Mutating a minibinder against the sigma factor CnrH

A tyrosine, with an aspartate and an arginine close by on the same helix, marks a mostly helical site on RNA polymerase sigma factor CnrH from Pirellulaceae. The sequence used here may be just one domain of that protein. Every structure and every effect on binding described below was inferred by computation, and none was observed experimentally.

Target: MKAGEEHSSEFVQLLTEHQRNLFTYIHSLLLNKEDVEEVLQETNLVLWRESSNFEIGTNFRAWACTVALNQVRAFIKRRKRHPVLFEEETISAIARRQEENSAHLDRRADALAGCVTKLSKRKRVILDQRYGQGQTVEEMAQEYGLTPAGVYKMLSRIRTALHLCVNQSLSVKS

Starting binder: GDDDDDESEELMMRLLEKADKAFKQMRKILKKNGGMSPEEIRYIIMMIYLLLMLFIDDVIEAPKSE

Structure prediction before any mutation:
Amino acid sequence: MKAGEEHSSEFVQLLTEHQRNLFTYIHSLLLNKEDVEEVLQETNLVLWRESSNFEIGTNFRAWACTVALNQVRAFIKRRKRHPVLFEEETISAIARRQEENSAHLDRRADALAGCVTKLSKRKRVILDQRYGQGQTVEEMAQEYGLTPAGVYKMLSRIRTALHLCVNQSLSVKS
Amino acid sequence: GDDDDDESEELMMRLLEKADKAFKQMRKILKKNGGMSPEEIRYIIMMIYLLLMLFIDDVIEAPKSE
């Protein structure tokens, strides 16, 4: 480290003041405190290294949270664990596919967000109840006057429509 | 393929049930976070879950060598 790599006092102050905010933000995305601490350290290193690209007087919180989100994504991609959902080989294949198409990953998230806005308000409420709020299928069945199988069918139809919408949106990209 | 589609849908349903358990744990952790509104938390969880389902669909629908 050379003396010319010193950071401005304003930048150091901003970084220090936002440590709790960054920890809280990363913790909102990860389940394990040790993982949060690891990602926070990686986030701080990136912020230090990229500090010359940050202009004082602009929105530091927005910039730092963007860096943190990228580090969360990288951490999830590289982590080896015994998955509840997937075998390690399957996770590796998904991660390798995303690395090869990193720009496409961002487009997929944007496409999904756009497709969700195209759903009727009722369908968006249904998705929020099940996936956002975590209501059980049994609770939703009572609310909508359906059987649990009927609720599964309703959710499956919305999910299939979103899948088709996303794939159609991405096919223009060729 | 029609029999393969039925088996793939059943596998998808089992994977989604396991995902619900993991996302219940995630919701609990995110609710302890005082930095985001409940609406933002619900939206983020919903979007992550839907993105996961789309990735699972891509993996399951890939052709398998017999």
């Amino acid at each position: 480290m050379k003396a010319g790599e010193e950071h401005s006092s304003e930048f150091v102050q901003l970084l220090t003041e936002h440590q709790r905010n960054l920890f809280t933000y990363i913790h909102s995305l990860l389940l394990n405190k040790e993982d949060v601490e690891e990602v926070l350290q990686e986030t701080n290193l990136v912020l230090w290294r990229e500090s010359s690209n940050f202009e004082i007087g602009t929105n530091f919180r927005a910039w730092a949270c963007t860096v943190a989100l990228n580090q969360v994504r990288a951490f999830i991609k590289r982590r080896k664990r015994h998955p509840v959902l997937f075998e390690e080989e399957t996770i590796s294949a998904i991660a390798r596919r995303q690395e090869e198409n990193s720009a496409h990953l961002d487009r997929r998230a944007d496409a999904l967000a756009g497709c969700v806005t195209k759903l009727s308000k009722r369908k968006r409420v249904i998705l929020d109840q099940r996936y956002g709020q975590g209501q059980t299928v049994e609770e939703m069945a009572q609310e909508y006057g359906l059987t649990p199988a009927g609720v599964y069918k309703m959710l499956s139809r919305i999910r299939t429509a979103l899948h088709l919408c996303v794939n159609q949106s991405l096919s223009v990209k060729s | 393929g029609d029999d393969d589609d039925d088996e793939s849908e059943e596998l998808m349903m089992r994977l989604l049930e396991k995902a619900d358990k993991a996302f219940k744990q995630m919701r609990k952790i995110l609710k302890k976070n005082g930095g985001m509104s409940p609406e933002e938390i619900r939206y983020i969880i919903m979007m992550i879950y839907l993105l996961l389902m789309l990735f699972i669909d891509d993996v399951i629908e890939a052709p398998k060598s017999e």

The binder had 66 residues and two helices, and at the outset it could not be placed reliably on the target. A script chose the mutations. Each candidate was built on the best design so far, the template, and compared with it. All mutations are in the binder.

1. When tested, L30S/R42H came out behind the template in predicted binding. The mutations removed a hydrophobic side chain from helix 1 and a long positive one from helix 2. Neither design docked convincingly, so there were no contacts to explain the difference, and the starting sequence remained the template.

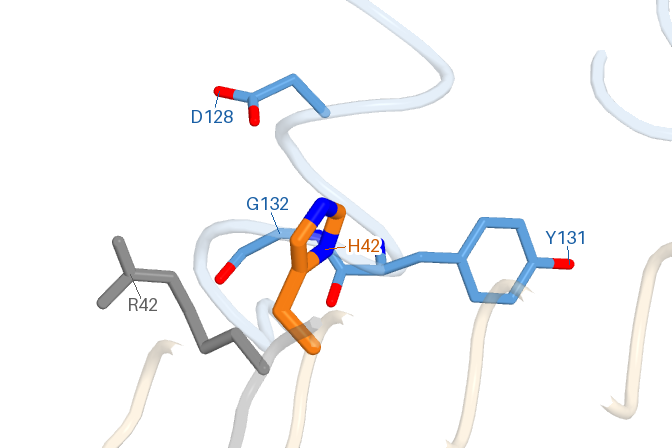
R42H near target D128, Y131 and G132, with the old side chain in gray, the new one in orange and target residues in blue. Here and below, any dashes link polar atoms that lie close in one sampled model; some don't hold up in repeat predictions, and the text doesn't count them.

2. With F23M/L54M in the binder, predicted affinity rose, and this candidate became the template. There was now a credible pose, in which M54 on helix 2 packed against target R108, L112, H163 and V166. A flexible, unbranched methionine plausibly suited that mixed surface. Binder M23 made no lasting contact, but it could have helped indirectly, so the credit belonged to the pair.

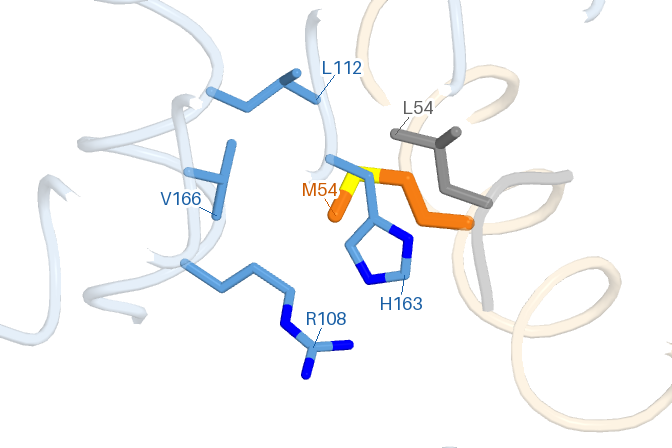
L54M with target R108, L112, H163 and V166.

3. Following D20E/M54I, the binder was predicted to bind far more weakly, and it no longer had a dependable pose. D20 on helix 1 had formed a salt bridge with target R130, and glutamate kept the charge but lengthened the reach. Isoleucine, branched close to the backbone, may have been unable to follow methionine toward target H163 and V166. Either change could have been responsible.

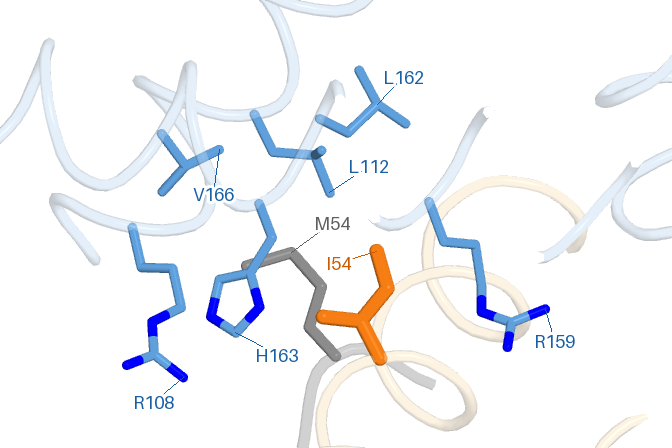
M54I on the earlier pose, among target R108, L112, R159, L162, H163 and V166.

4. Carrying M53E/A62Q, the candidate was expected to be a much weaker binder than the template. Its placement became uncertain. M53 on helix 2 had packed against target Y131 and R159, whereas A62 sat in a loop without steady contact. Glutamate might look a natural partner for that arginine, but the likelier effect was to put a charge where nonpolar packing was needed.

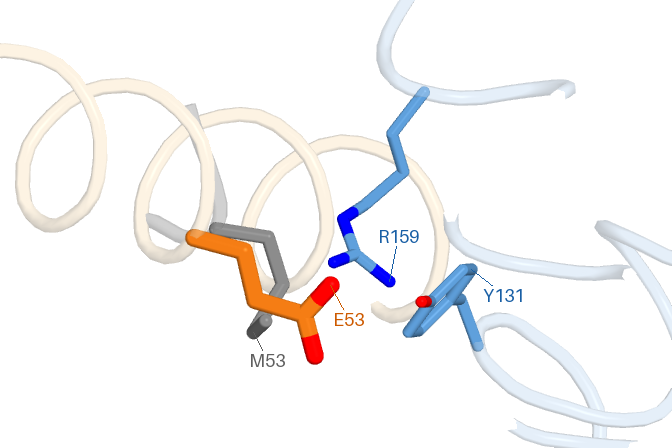
M53E on the earlier pose, beside target Y131 and R159.

5. E7R/R14K came out level with the template in the prediction and was not kept. Both positions lay on helix 1, and neither held on to the target before or after. The pose moved, but even the charge reversal at position 7 brought no apparent benefit or cost.

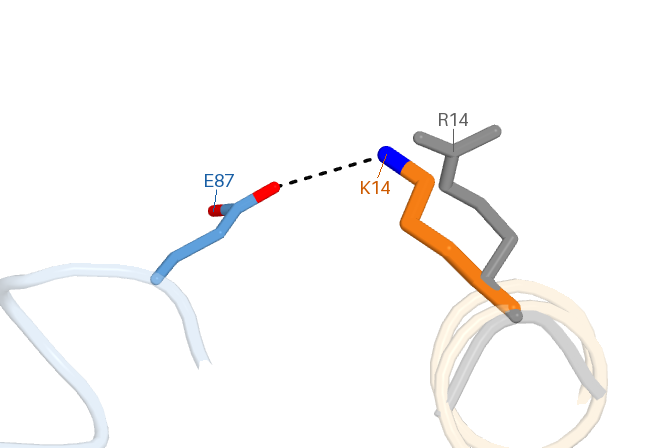
R14K with target E87.

6. Putting M47F/M53E into the binder made predicted affinity fall sharply. No reliable pose remained. M47 on helix 2 had rested on target L112 and A113, where a rigid ring may have been too bulky, and M53 again gave up its packing on target Y131 and R159. A second large loss with a different partner strengthened the suspicion against M53E, although it was never tested alone.

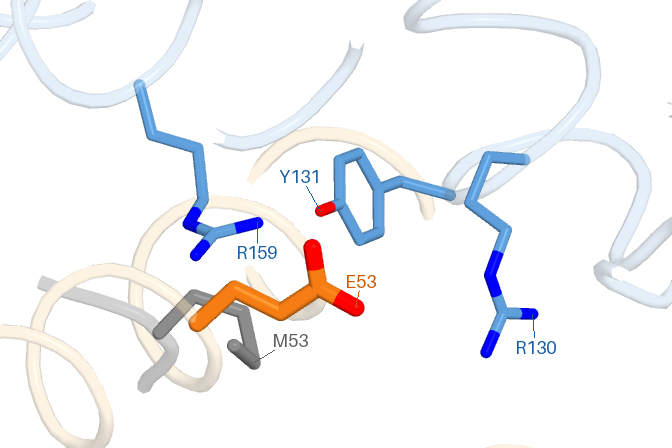
M53E on the earlier pose, near target R130, Y131 and R159.

7. After M36R/Y43M, the binder was modelled to bind about as strongly as before, and the template stayed. Loop position 36 had no steady contact in either form, and position 43 on helix 2 lost only a glancing touch on target A113. In the shifted pose, binder R42 gained packing on target D128 and binder M46 on target G132, with no net advantage.

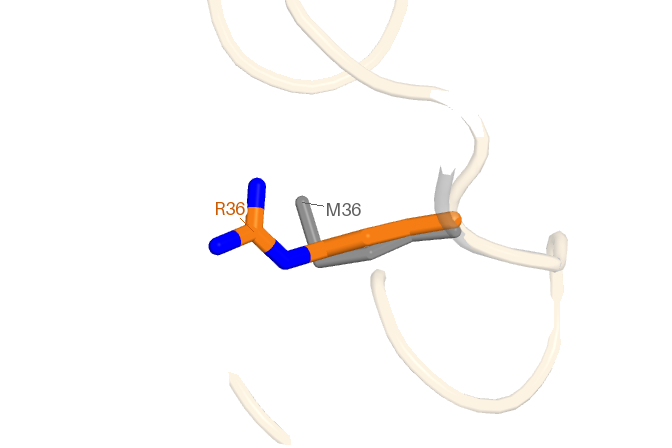
M36R, with no target residue close enough to be drawn.

8. With R14E/L52G, the candidate was predicted to be a far weaker binder, and it could not be docked with confidence. R14 had made no persistent contact, but L52 on helix 2 had packed against F86 in a target loop. Glycine removed that hydrophobic side chain and probably loosened the helix as well. The charge reversal at 14 could also have contributed.

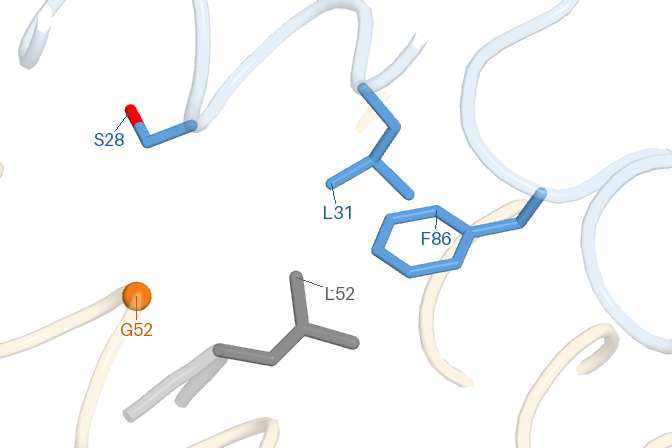
L52G with target S28, L31 and F86.

9. On testing, M47G/A62F fell behind the template in predicted binding and lost its defined pose. Glycine left nothing to cover target L112 and A113 as M47 had, while the phenylalanine replaced a loop alanine with no regular target partner. Together with candidate 6, this suggested that position 47 preferred a medium-sized nonpolar side chain, though both tests included a second mutation.

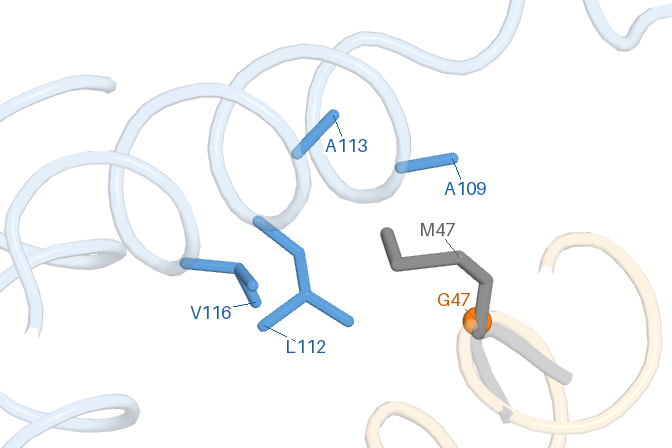
M47G on the earlier pose, facing target A109, L112, A113 and V116.

10. When L11M/A19N went into the binder, predicted affinity fell. The pose shifted, but neither of these helix 1 positions engaged the target steadily in either design, so the contacts did not explain the loss. Asparagine is a poorer helix former than alanine, which may have mattered.

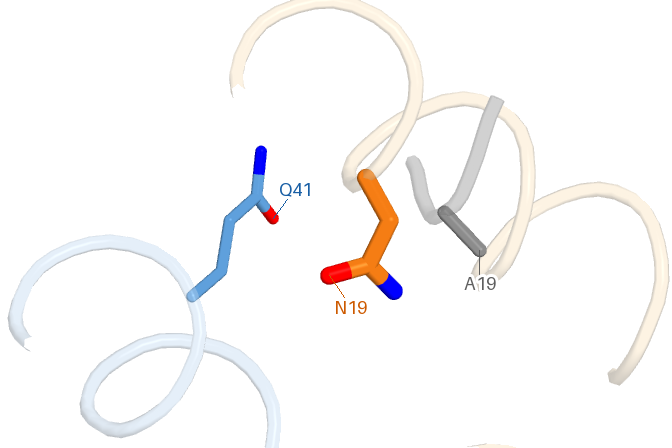
A19N with target Q41.

11. Following N33Y/Y49H, the binder was predicted to bind more strongly, and it became the template. Y33 on helix 1 just brushed target F23, where asparagine had made no steady contact. On helix 2, the smaller H49 ring preserved the packing on target Y131. The binder also resettled so that M46 reached target G132. That contact had appeared without benefit in candidate 7, so it was unlikely to be the whole explanation.

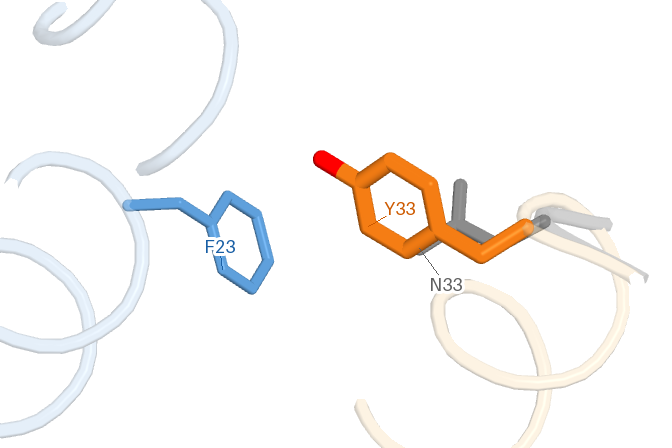
N33Y with target F23.

12. Carrying Y33W/M46Y, the candidate was probably a much weaker binder than the template, by the prediction. W33 packed on target N32, while Y46 on helix 2 kept methionine's contacts with target L127, D128, Y131 and G132 and added V116. Elsewhere, however, binder R42 came off target Q133 and binder M54 off target V166. The larger rings seemed to have bought local contact by displacing helix 2.

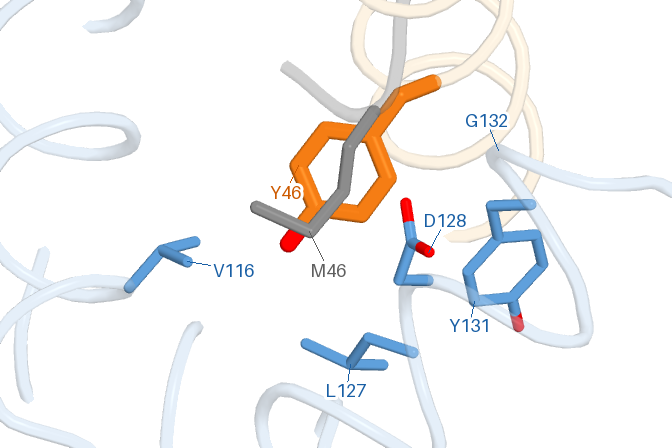
M46Y among target V116, L127, D128, Y131 and G132.

13. Once tested, M12F/L50I came out ahead in predicted binding and took over as the template. F12 on helix 1 only grazed target R159, where methionine had no regular contact. I50 on helix 2 kept target L127 and Y131 but exchanged L162 for L112. The pose adjusted, bringing binder M26 onto target I91, binder F55 onto target L69 and binder D58 onto target R73. The gain may have come from this better overall seating, and neither mutation could be credited alone.

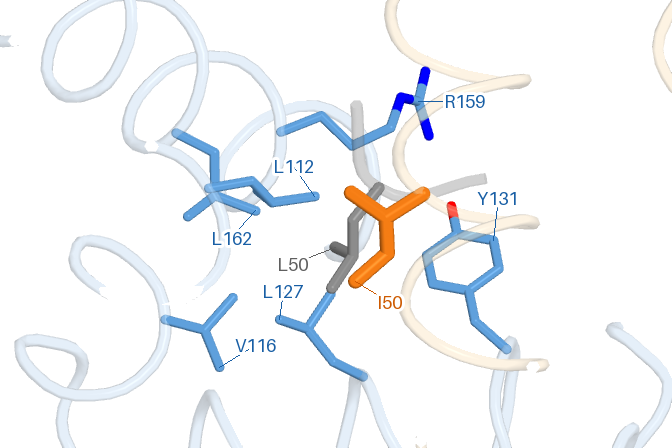
L50I among target L112, V116, L127, Y131, R159 and L162.

14. With L16E/F55E introduced, predicted affinity held, and the template was unchanged. E16 on helix 1 retained leucine's packing on target Y152, adding a hydrogen bond to it and a salt bridge to target R130. On helix 2, F55 had lain against target L29, L69, V72, R73 and I76, and E55 traded that patch for a salt bridge with target R108. The pose shifted, separating binder M26 from target I91 and binder D58 from target R73. Polar gains apparently balanced lost packing.

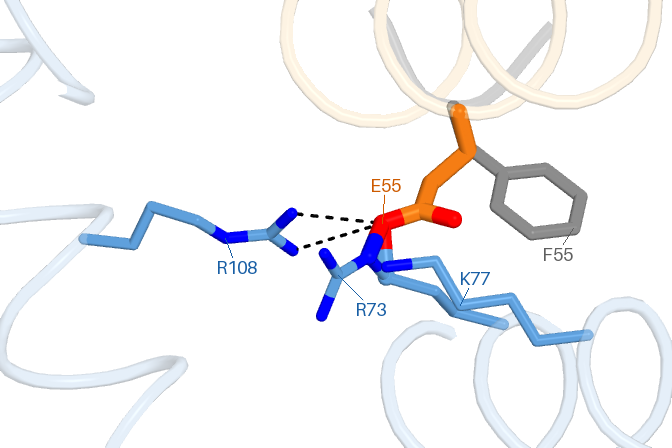
F55E with target R73, K77 and R108.

15. After M26L/F55E, the binder was expected to bind as strongly as before, so the template stood. M26 on helix 1 had packed on target I91, I94 and A95, whereas L26 met target H27. E55 again paired with target R108, and binder L51 lost its packing on that arginine. Position 55 thus seemed to have a charged alternative to its hydrophobic patch.

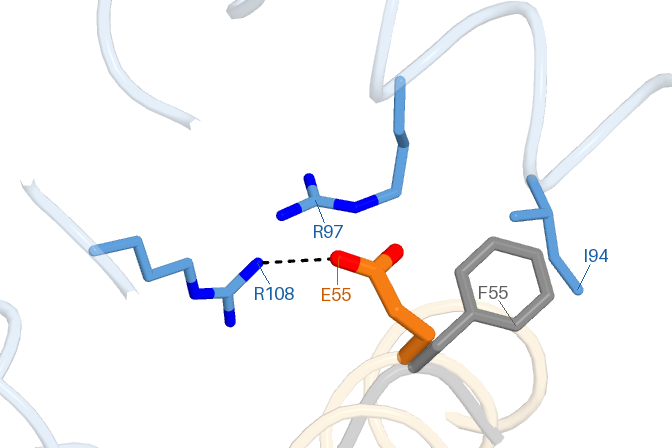
F55E with target I94, R97 and R108.

16. Bearing L16E/R42S, the candidate was predicted to be no different a binder from the template and was set aside. E16 again bridged to target R130 and hydrogen-bonded to Y152. R42 had formed a salt bridge with target D128 and packed on G132 and Q133, while serine made just a hydrogen bond to D128. As the pose moved, binder M26, L51 and F55 lost target I91, R108 and L69, respectively. The new polar contacts may have offset these losses.

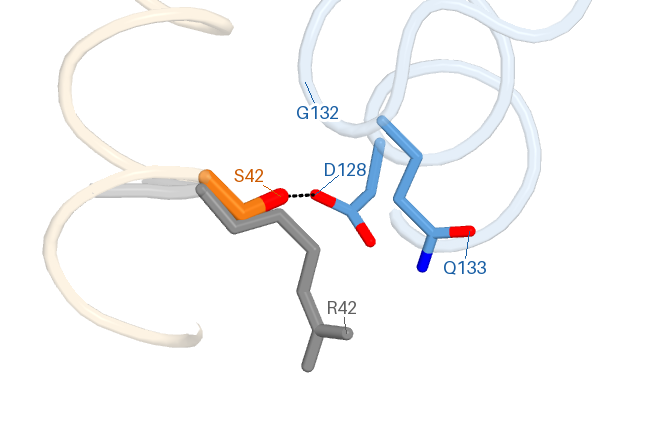
R42S with target D128, G132 and Q133.

17. R27G/L52Y came out far behind the template in predicted binding. Glycine removed the hydrogen bond from R27 on helix 1 to the backbone of target G132, and Y52 failed to keep leucine's contact with target F86. The binder shifted, with M26, D58 and V59 leaving target I91, R73 and I76, respectively. Losing a hold on each helix probably unseated it.

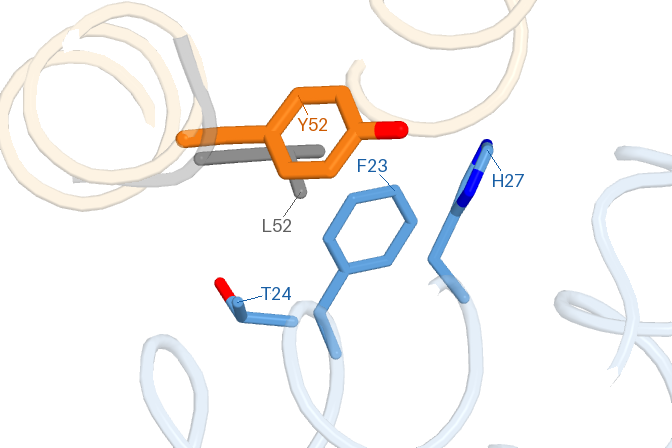
L52Y with target F23, T24 and H27.

18. When L15Y/L30E was put into the binder, predicted affinity dropped steeply and no trustworthy pose survived. Both leucines belonged to helix 1, with L15 lightly touching target V84 and L30 packing on target A95. A bulky ring beside the valine or a carboxylate against the alanine could each have been disruptive, as could poorer packing within the binder.

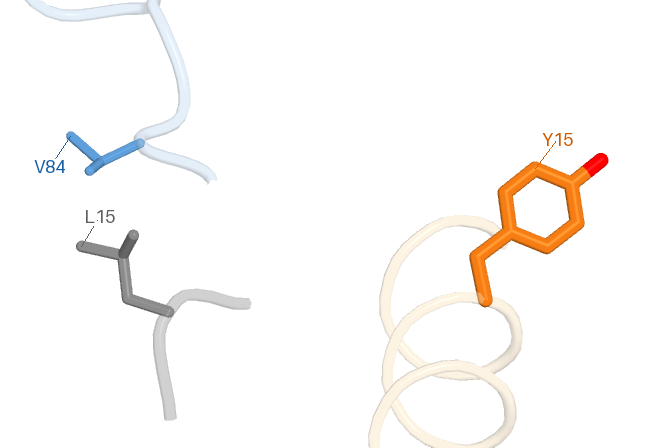
L15Y on the earlier pose, beside target V84.

19. Following I48L/L52Y, the binder was predicted to bind more weakly. Position 48 on helix 2 swapped a marginal contact with target Q98 for one with T24, and Y52 packed on target S28 in place of F86. In the altered pose, binder F55 lost target L69 and binder D58 lost target R73. Every replacement of L52 had accompanied a loss, suggesting that leucine was the size that fitted there.

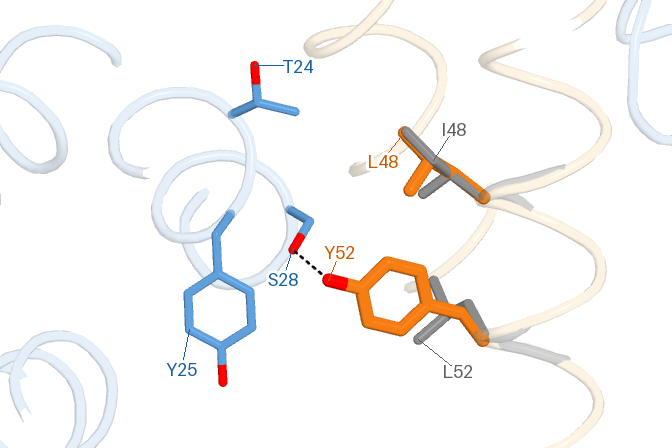
L52Y and I48L with target T24, Y25 and S28.

The best design was candidate 13, which carried M12F/F23M/N33Y/Y49H/L50I/L54M. It was predicted to bind far better than the starting sequence, with a confidently modelled interface.

Final binder: GDDDDDESEELFMRLLEKADKAMKQMRKILKKYGGMSPEEIRYIIMMIHILLMMFIDDVIEAPKSE

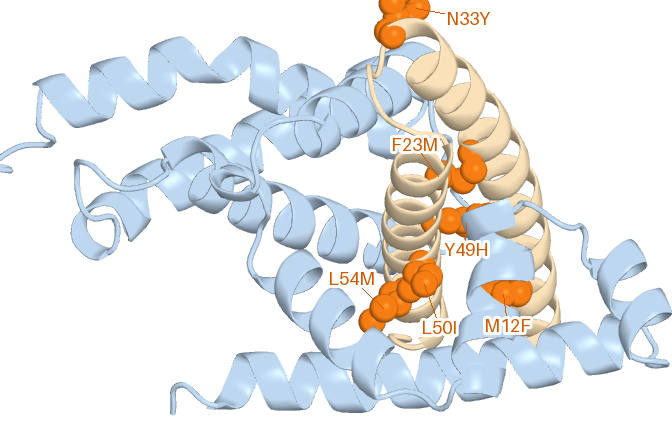
The final complex, with the target in pale blue, the binder in pale orange and side chains that differ from the start as orange spheres.

For this target, the predictions favored a largely nonpolar helix 2, with flexible or moderately sized side chains. Binder M46, H49, I50 and M53 gathered around target Y131. Binder M47 and L51 covered target L112, M54 reached target L162, H163 and V166, and L52 met target F86. On helix 1, A22, M26 and L30 supplied further nonpolar packing along target I91 to A95.

The modelled polar contacts called for acids at binder positions 20, 57 and 58, facing target R130, R159 and R108, respectively. Binder R27 hydrogen-bonded to the backbone of target G132, and binder R42 paired with target D128. There was some latitude, since candidates with glutamate at 16 or 55, serine at 42 or leucine at 26 held level.

The predictions disfavored glycine at 27, 47 or 52, glutamate at 30 or 53, isoleucine at 54, and large rings at 46, 47 or 52. All were tested alongside another mutation, so the warnings are firmest at 47, 52 and 53, where losses recurred. Throughout, an extra local contact appeared to count for less than keeping both helices seated on the target.